# A nanobody against a Mesorhizobium helix-turn-helix regulator

The target was a helix-turn-helix transcriptional regulator from an unclassified Mesorhizobium, possibly just one domain of the protein. Its site combined helical residues, including Arg17, Leu18 and a stretch from Val47 to Leu58, with an N-terminal loop. The binder was a 125-residue nanobody, numbered sequentially along its chain. All structures and effects of mutations described here were computed, not measured.

Target sequence: MDTQERRFITIKEFWQRLGKSKTWYTRHKRDPGFPQPADLGRPMLPVDEVEAYIDMKLAERHAKQQPPARKDPPPLVKRRVGRPVKPVASG

Starting nanobody: EVQLVESGGGLVQPGGSLRLSCAASGFLVDFSDIAWFRQAPGKEREGVSGIFSFDGSTYYADSVKGRFTISSDNAKNTVYLQMNSLRPEDTAVYYCARLNPNATNPLSVSDVKYWGKGTLVTVSS

Folding the sequences together gives this model.
Amino acid sequence: MDTQERRFITIKEFWQRLGKSKTWYTRHKRDPGFPQPADLGRPMLPVDEVEAYIDMKLAERHAKQQPPARKDPPPLVKRRVGRPVKPVASG
Amino acid sequence: EVQLVESGGGLVQPGGSLRLSCAASGFLVDFSDIAWFRQAPGKEREGVSGIFSFDGSTYYADSVKGRFTISSDNAKNTVYLQMNSLRPEDTAVYYCARLNPNATNPLSVSDVKYWGKGTLVTVSS
């Protein structure tokens, strides 16, 4: 039923594990989907939101390497479905 | 897309050793809880070992404690299961799995978010 309770990570540990800085955190904390701190005596980030954000950012990076064809395939100049190389050609 | 690809399975004699690898893509191992499960013929899938990255804890089923070691290499985004002193009862398909982020029991199948495809380990004379 309720075998899961939220776990939390400190803000410092979050950006340290990413190899980033406190300045990076301050700059990005308003990005869409960024983990939102909870007050547990100190501001801490829910690990589920941390995981979701990282997964989202990795998916965005992959999508930039592929032509945008998802939700609405733009008309045409479509990339084919064969090798995912063509998106890569454009950089 | 999240993928988990196991490798390293094979045929080994009792008392032997084998190292399984789980290469992850679409997520970072360092921000995830990962576990190994196994399923022997005719049995239910059971938890073998887990690693909770957020606090670094590792867990082992009683049947494998002292013989198996879970570890990770974050630079390669890969989790390993070193299996020593193998026994015939360790014969199974081994699955790497990504757990839900708030899982409290790494050995429970109900906490699995994504499954790998599995790799067969056969321990036989």
């Amino acid at each position: 039923m309720d075998t899961q309770e939220r776990r939390f990570i400190t803000i410092k540990e979050f950006w340290q594990r990413l190899g980033k800085s406190k300045t990076w955190y301050t700059r990005h904390k308003r990005d869409p989907g960024f983990p939102q701190p909870a007050d547990l005596g100190r501001p801490m980030l829910p690990v589920d939101e941390v995981e979701a954000y990282i997964d989202m950012k990795l998916a965005e990076r992959h999508a930039k390497q592929q032509p945008p064809a998802r939700k609405d395939p733009p008309p045409l100049v479509k990339r084919r479905v064969g090798r995912p190389v063509k998106p890569v050609a454009s950089g | 897309e999240v993928q988990l690809v196991e490798s390293g399975g094979g045929l080994v004699q009792p008392g032997g050793s084998l190292r399984l690898s789980c290469a992850a893509s679409g997520f970072l191992v360092d921000f995830s809880d990962i576990a190994w499960f196994r399923q022997a013929p005719g049995k239910e899938r059971e938890g073998v070992s887990g690693i909770f990255s957020f606090d670094g804890s590792t867990y082992y089923a009683d049947s494998v404690k002292g013989r198996f070691t879970i570890s990770s290499d974050n630079a390669k985004n890969t989790v390993y299961l070193q299996m020593n002193s193998l026994r015939p009862e360790d014969t199974a398909v081994y699955y790497c799995a990504r757990l839900n982020p708030n899982a409290t029991n790494p050995l429970s199948v109900s906490d699995v978010k994504y499954w790998g495809k599995g790799t067969l380990v056969t321990v036989s004379s």

Every mutation was in the binder, and each variant was compared with the parent sequence, meaning the best design up to that point.

## CDR1, CDR2 and neighbouring contacts

When introduced into the starting binder, Phe54Leu + Pro106Ile severely impaired predicted binding. Phe54 in CDR2 had rested against target Ile9, Val47, Val50 and Glu51, while Pro106 in CDR3 had no consistent partner. The variant could not be placed reliably, and the contacts did not show why.

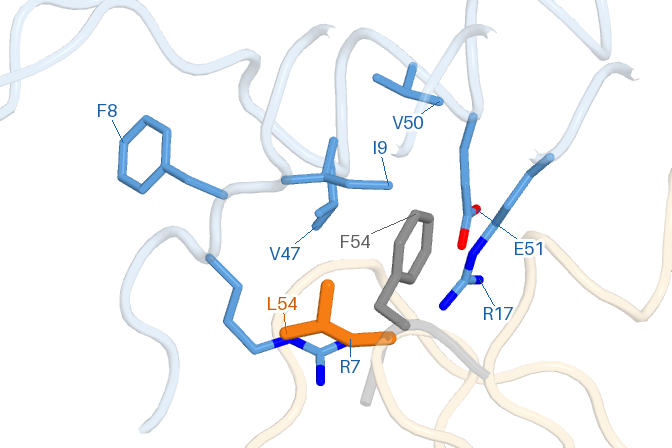
Phe54Leu overlaid on the parent pose near target Ile9, Val47 and Val50, with the old side chain gray, the new one orange and target residues blue. In every panel, a dashed line is a polar contact in that particular model; the description keeps to bonds found in a majority of the models.

With Leu28Ile + Asp33Glu + Phe54His in place, modelled binding was far weaker than for the parent sequence, with no dependable pose. In CDR1, Leu28 had touched target Ile54 and Leu58, and Asp33 had paired with target Arg7. Lengthening that acid or putting polar histidine on a largely nonpolar patch may have hurt.

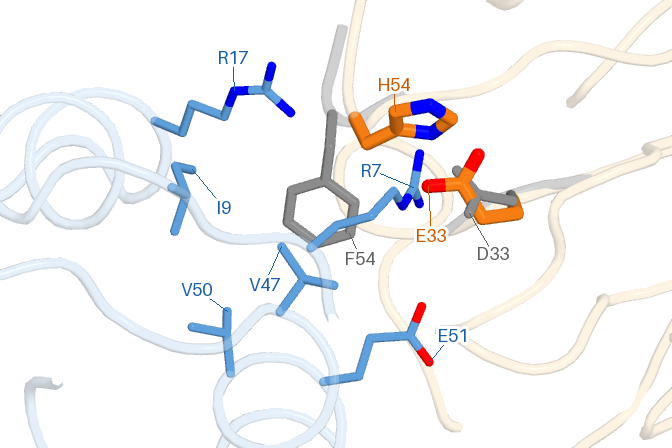
Phe54His and Asp33Glu overlaid on the parent pose near target Arg7, Ile9 and Val47.

Under Leu28Val + Ser53Gly + Pro101Glu, predicted affinity fell steeply and the binding mode became uncertain. Pro101 in CDR3 had lain against target Val47, Asp48 and Glu51, so glutamate there would probably face repulsion. The shortened side chains at binder positions 28 and 53 could also have contributed.

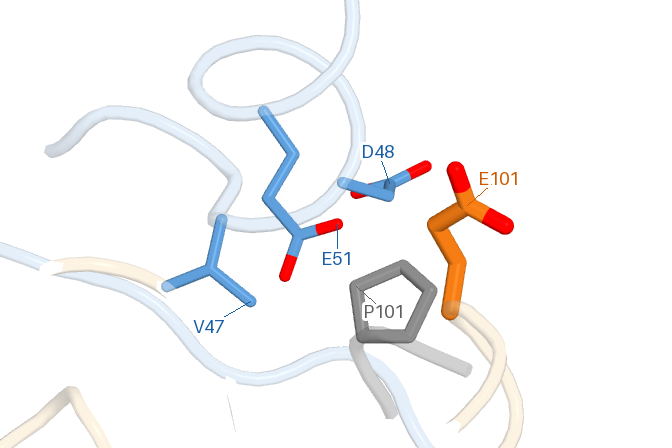
Pro101Glu overlaid on the parent pose near target Val47, Asp48 and Glu51.

Following Phe27Thr + Asp33Glu + Ala103Thr, the binder was expected to bind much less tightly and had no clear placement. Phe27 in CDR1 and Ala103 in CDR3 had only grazed the target. That made a disturbed salt bridge to target Arg7 a plausible cause, though Asp33Glu was never tested alone.

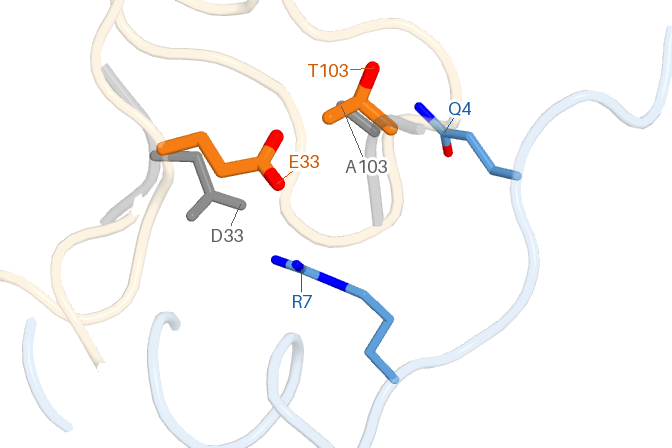
Asp33Glu and Ala103Thr overlaid on the parent pose near target Gln4 and Arg7.

Phe31Tyr + Phe54Tyr greatly impaired computed binding and left the pose unresolved. Phe31 in CDR1 had nestled among target Arg17, Leu18, Val50 and Ile54. Both rings gained a hydroxyl, which may have lacked room or a hydrogen-bond partner.

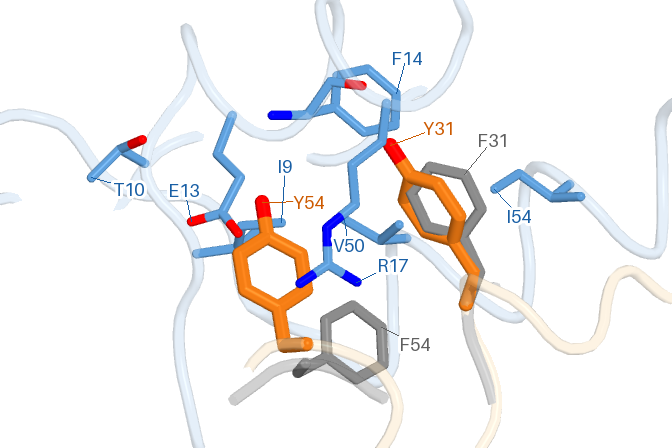
Phe31Tyr and Phe54Tyr overlaid on the parent pose near target Phe14, Arg17, Val50 and Ile54.

With Asp30Phe + Phe54Tyr, predicted binding was much weaker, and no reliable complex emerged. Asp30 in CDR1 had held target Arg17 through a salt bridge and a backbone hydrogen bond. Phenylalanine could not supply the charge, but its effect was inseparable from the tyrosine's.

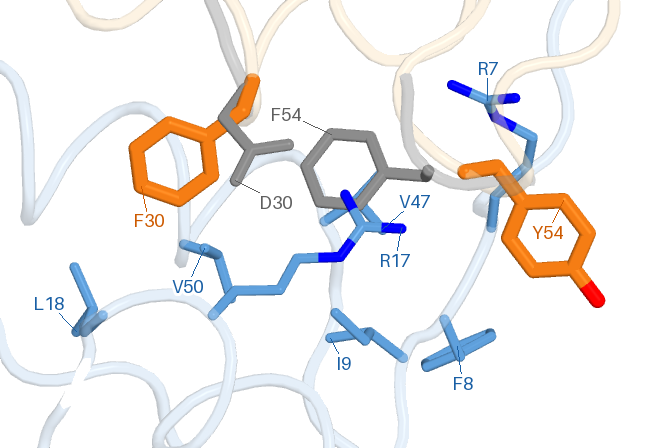
Phe54Tyr and Asp30Phe overlaid on the parent pose near target Ile9, Arg17 and Leu18.

Under Phe31Val + Phe54Leu, modelled affinity dropped sharply and the pose was indeterminate. Both aromatic anchors shrank together. Valine in particular may have been too short to reach target Leu18, Val50 and Ile54.

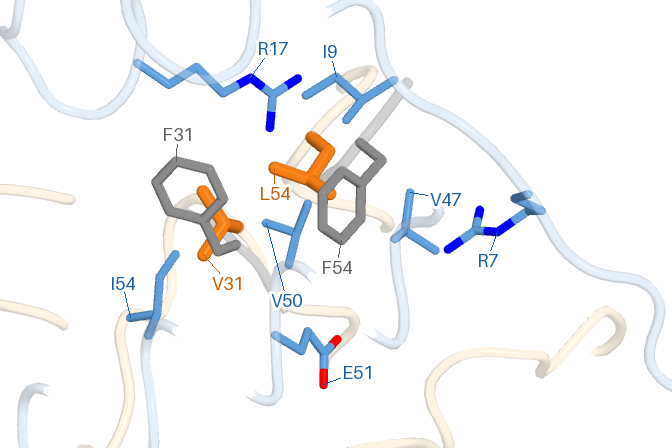
Phe54Leu and Phe31Val overlaid on the parent pose near target Val47, Val50 and Ile54.

## Polar contacts and the rim of the site

Following Ser53Asn + Arg98Lys, the binder was predicted to bind far less tightly. Asn53 in CDR2 kept the backbone hydrogen bond to target Arg17. In CDR3, however, Arg98 had bridged target Glu51 and Asp55, whereas lysine reached only Glu51, and binder Pro101 also lost contact with Glu51. Arginine's broader charged group appeared better suited to spanning these acids.

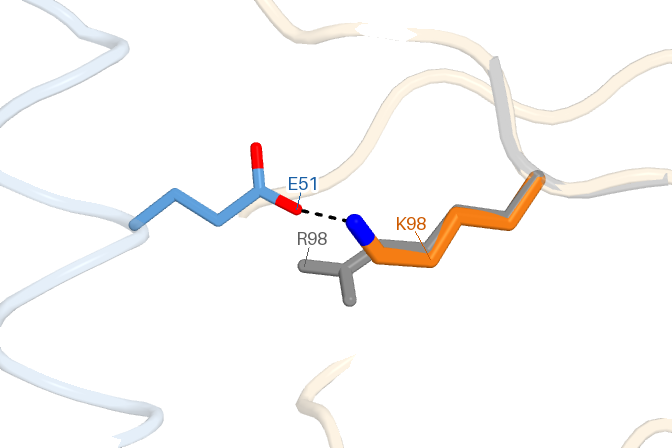
Arg98Lys beside target Glu51, with the parent binder overlaid on the variant's pose.

Introducing Phe27Tyr + Leu28Pro + Asp111Lys badly impaired predicted binding and gave no trustworthy pose. Proline may have distorted CDR1 and removed leucine's contact with target Ile54 and Leu58. The charge reversal at binder position 111, a CDR3 residue without a stable partner, was another possible cause.

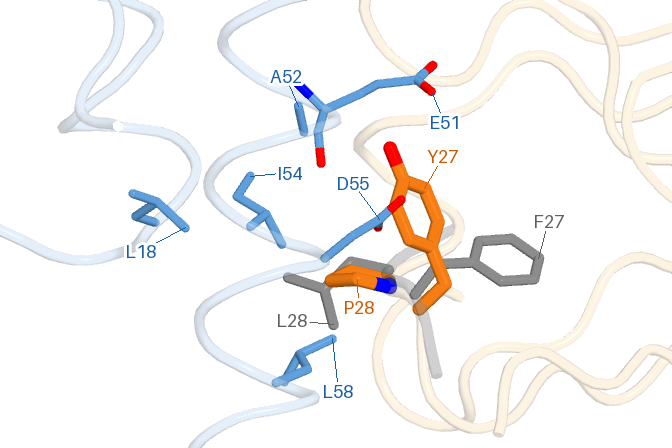
Leu28Pro and Phe27Tyr overlaid on the parent pose near target Ile54, Asp55 and Leu58.

With Ser32Met + Ser53Arg in place, computed binding was far weaker and the placement uncertain. Ser32 in CDR1 had brushed target Glu51, and Ser53 had sat by target Arg17. Both replacements added bulk, and the arginine may have brought like charges together.

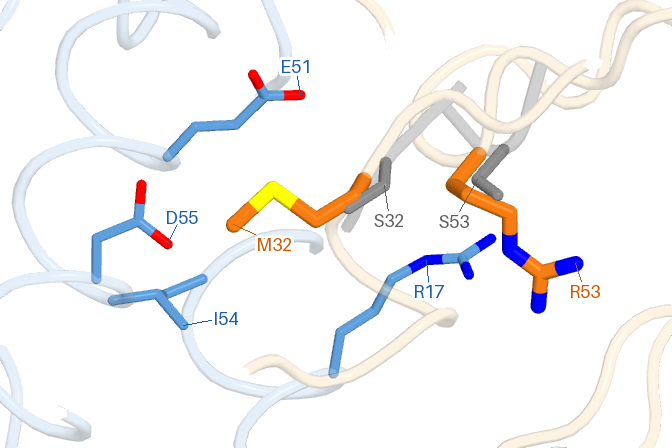
Ser32Met and Ser53Arg with target Arg17, Glu51, Ile54 and Asp55.

Under Phe27Ile + Ser32Ala + Pro101Ala, predicted affinity went down substantially. The two CDR1 positions kept their marginal contacts. Ala101 retained the backbone hydrogen bond to target Arg7 and still touched Asp48, but no longer covered Val47 or Glu51. Binder Asn102 also lost its hold on target Arg6 and Arg7, suggesting that proline both filled space and shaped CDR3.

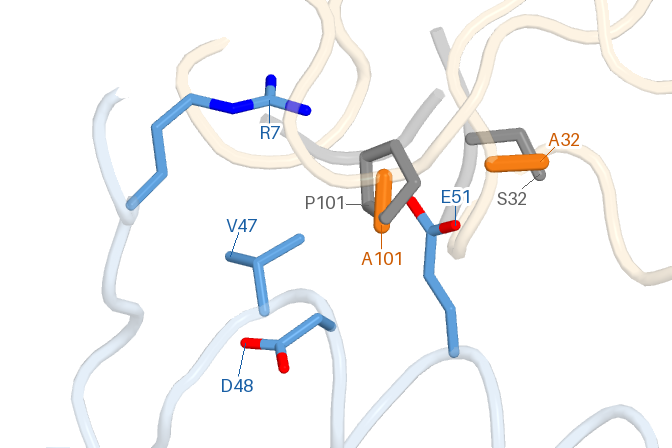
Pro101Ala and Ser32Ala with target Arg7, Val47, Asp48 and Glu51.

Following Phe27Met + Ser53Asp + Asn102Met, the binder was expected to bind much less tightly, without a settled pose. Asn102 had hydrogen-bonded to the backbone of target Arg7, which methionine's side chain could not replicate. Aspartate at binder position 53, although near target Arg17, did not make up for whatever was lost.

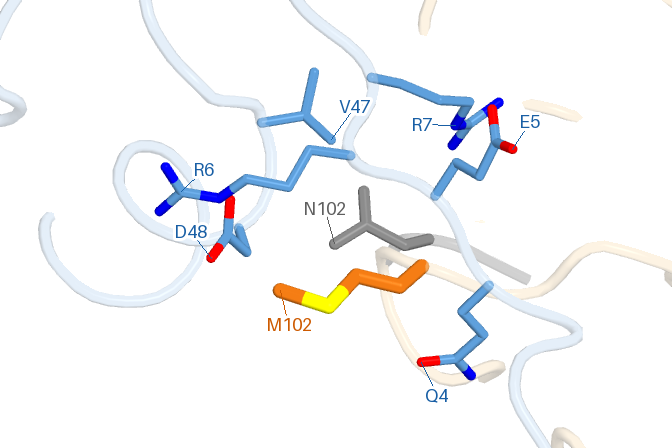
Asn102Met overlaid on the parent pose near target Arg6, Arg7 and Asp48.

## Around binder position 54

Asp30Glu + Phe31Pro + Phe54Lys severely impaired modelled binding and yielded no credible pose. The variant lengthened the acid paired with target Arg17 and removed both aromatic anchors. Lysine probably suited the nonpolar surface of target Ile9, Val47 and Val50 poorly.

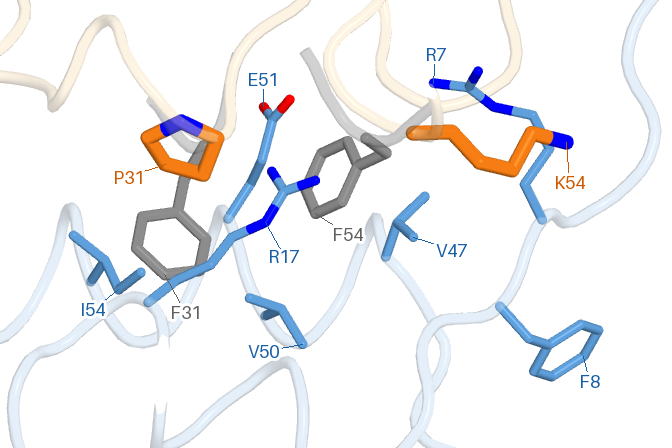
Phe31Pro and Phe54Lys overlaid on the parent pose near target Arg17, Val47, Val50 and Ile54.

With Gly26Asp + Ser32Asn + Phe54Met, predicted binding was far weaker and the pose undefined. Methionine kept position 54 nonpolar, but the new aspartate in CDR1 replaced a glycine that had skimmed target Asp55 and Leu58. Repulsion or backbone strain there was possible, though unconfirmed.

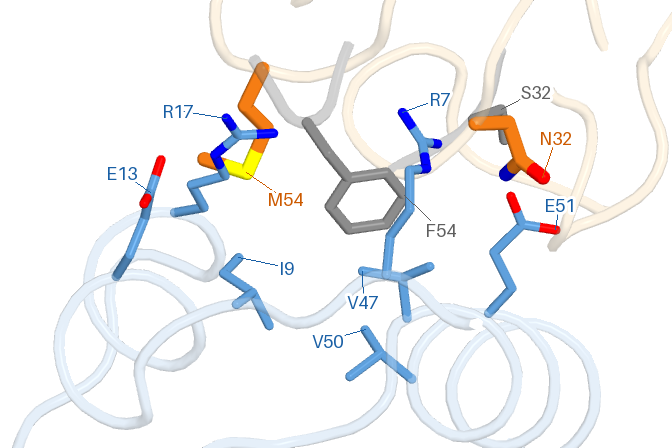
Phe54Met and Ser32Asn overlaid on the parent pose near target Ile9, Val47 and Glu51.

Under Phe52Ile + Phe54Leu + Asp55Glu, all in CDR2, predicted affinity went up, and this variant became the parent sequence. Leu54 lay against target Ile9, Arg17 and Val47, giving up Val50 and Glu51 but keeping the backbone hydrogen bond to Arg17. Binder Ile52 touched target Arg7 only lightly, as phenylalanine had, and binder position 55 shifted its faint contact from target Arg17 to Arg7. Binder Asn102 gained a hydrogen bond to target Asp48. Since Phe54Leu had appeared in two much weaker variants, its value seemed to depend on the accompanying mutations.

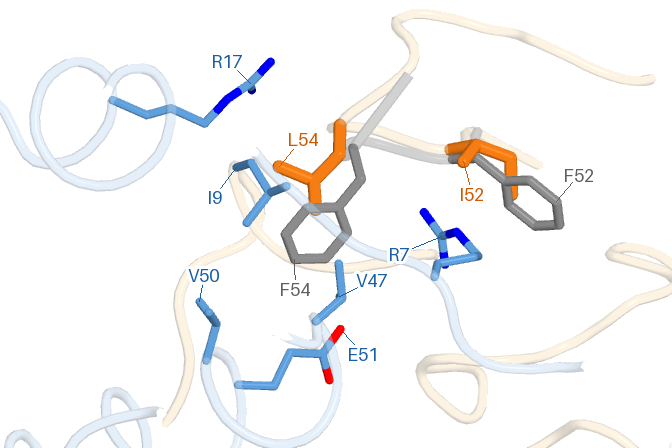
Phe54Leu and Phe52Ile with target Arg7, Ile9, Arg17 and Val47.

## CDR3 and the edge of CDR1

Following Pro106Ile + Asp111Asn, the binder was predicted to bind more tightly, and both mutations joined the parent sequence. Ile106 still had no consistent partner, and Asn111 just grazed target Asp2 and Gln4. The larger change lay elsewhere in CDR3. Binder Asn102 exchanged its bond to the target Arg7 backbone for a backbone pairing with target Glu5, and binder Thr104 paired with the backbone of target Thr3. Removing a proline may have let the loop adjust, and removing a charge may have eased its approach to Asp2. Both mutations of the first variant were now present, so their effects evidently depended on context.

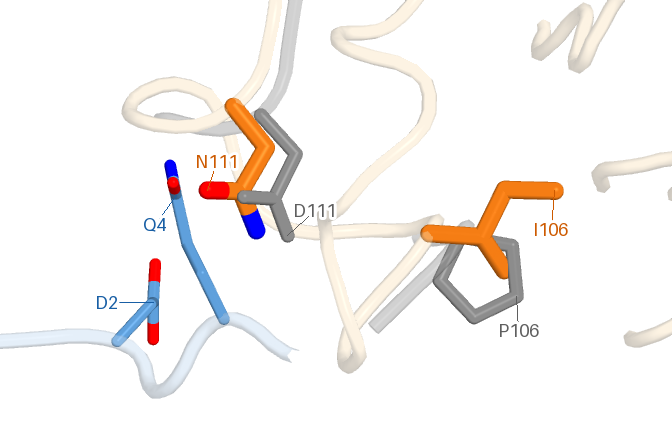
Asp111Asn and Pro106Ile with target Asp2 and Gln4.

When introduced into this parent, Phe27Ser + Leu28Asn greatly impaired computed binding, leaving no reliable pose. Two nonpolar CDR1 side chains became small and polar, probably removing the cover over target Ile54 and Leu58.

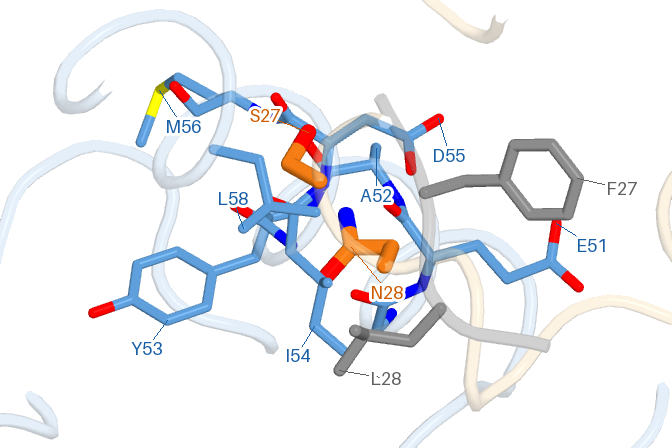
Leu28Asn and Phe27Ser overlaid on the parent pose near target Ile54, Asp55 and Leu58.

With Asn102Asp + Ser110Ala in place, predicted binding was much weaker and the placement unclear. Asn102 had hydrogen-bonded to target Asp48, and Ser110 to target Asp2. Both side-chain donors disappeared, and the new aspartate would likely repel Asp48.

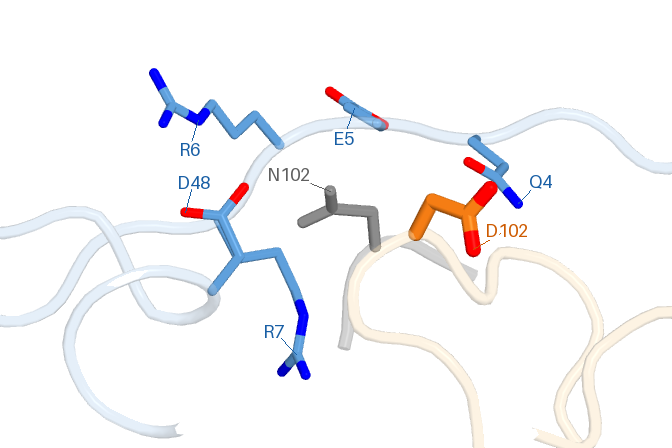
Asn102Asp overlaid on the parent pose near target Glu5, Arg6 and Asp48.

Under Leu28Ile + Glu55Phe + Asn102Tyr, modelled affinity fell sharply despite new contacts from binder Phe55 to target Arg7 and Ile9, and from binder Ile52 to Arg7. Ile28 no longer reached target Leu58. Tyr102 touched target Asp48 but lost asparagine's hydrogen bonds to it and to Glu5. Bonds from binder Asp30, Thr104 and Ser108 to target Arg17, Thr3 and Asp2, respectively, also went. The added packing apparently could not replace this polar network.

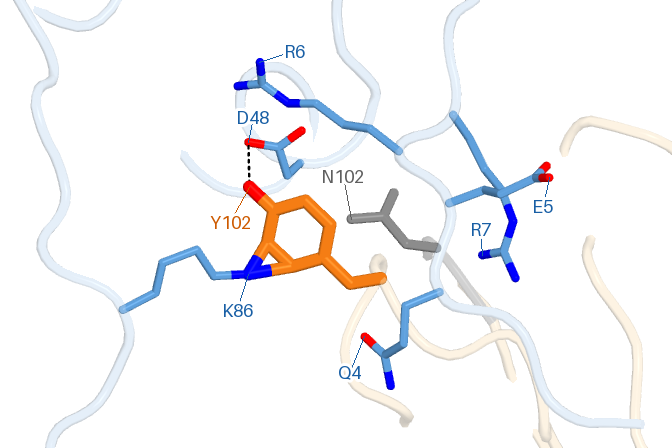
Asn102Tyr with target Glu5, Arg6, Arg7 and Asp48.

## The whole interface

The best design carried Phe52Ile + Phe54Leu + Asp55Glu + Pro106Ile + Asp111Asn. It had a confidently modelled interface and was predicted to bind far better than the starting nanobody.

Final sequence: EVQLVESGGGLVQPGGSLRLSCAASGFLVDFSDIAWFRQAPGKEREGVSGIISLEGSTYYADSVKGRFTISSDNAKNTVYLQMNSLRPEDTAVYYCARLNPNATNILSVSNVKYWGKGTLVTVSS

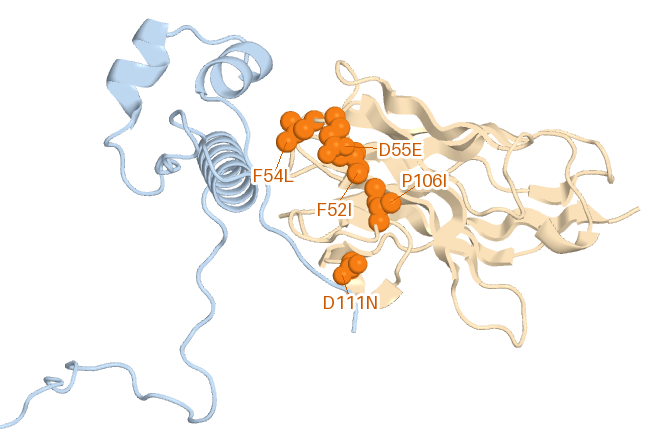
The final complex, with the target pale blue, the binder pale orange and the mutated side chains as orange spheres.

Because mutations always came in groups, individual preferences remained inferences. The predictions favored nonpolar binder residues over the target's helices: Leu28 on Ile54 and Leu58, and Phe31 among Arg17, Leu18, Val50 and Ile54. Against target Ile9 and Val47, they favored phenylalanine at binder position 54, or leucine together with Ile52 and Glu55.

They also favored complementary charges, with binder Asp30 on target Arg17, Asp33 on target Arg7, Arg98 spanning target Glu51 and Asp55, and Lys113 on target Glu51. In CDR3, the preferred arrangement had Pro101 against target Asp48 and Glu51, Asn102 and Thr104 bonded along the target's N-terminal backbone, and the hydroxyls of Ser108 and Ser110 on target Asp2.

The predictions argued against acids at binder positions 101 and 102, polar or charged side chains at 28, 31 and 54, shrinking Phe31 or Pro101, and trading the hydrogen bonds of Asn102 for bulk.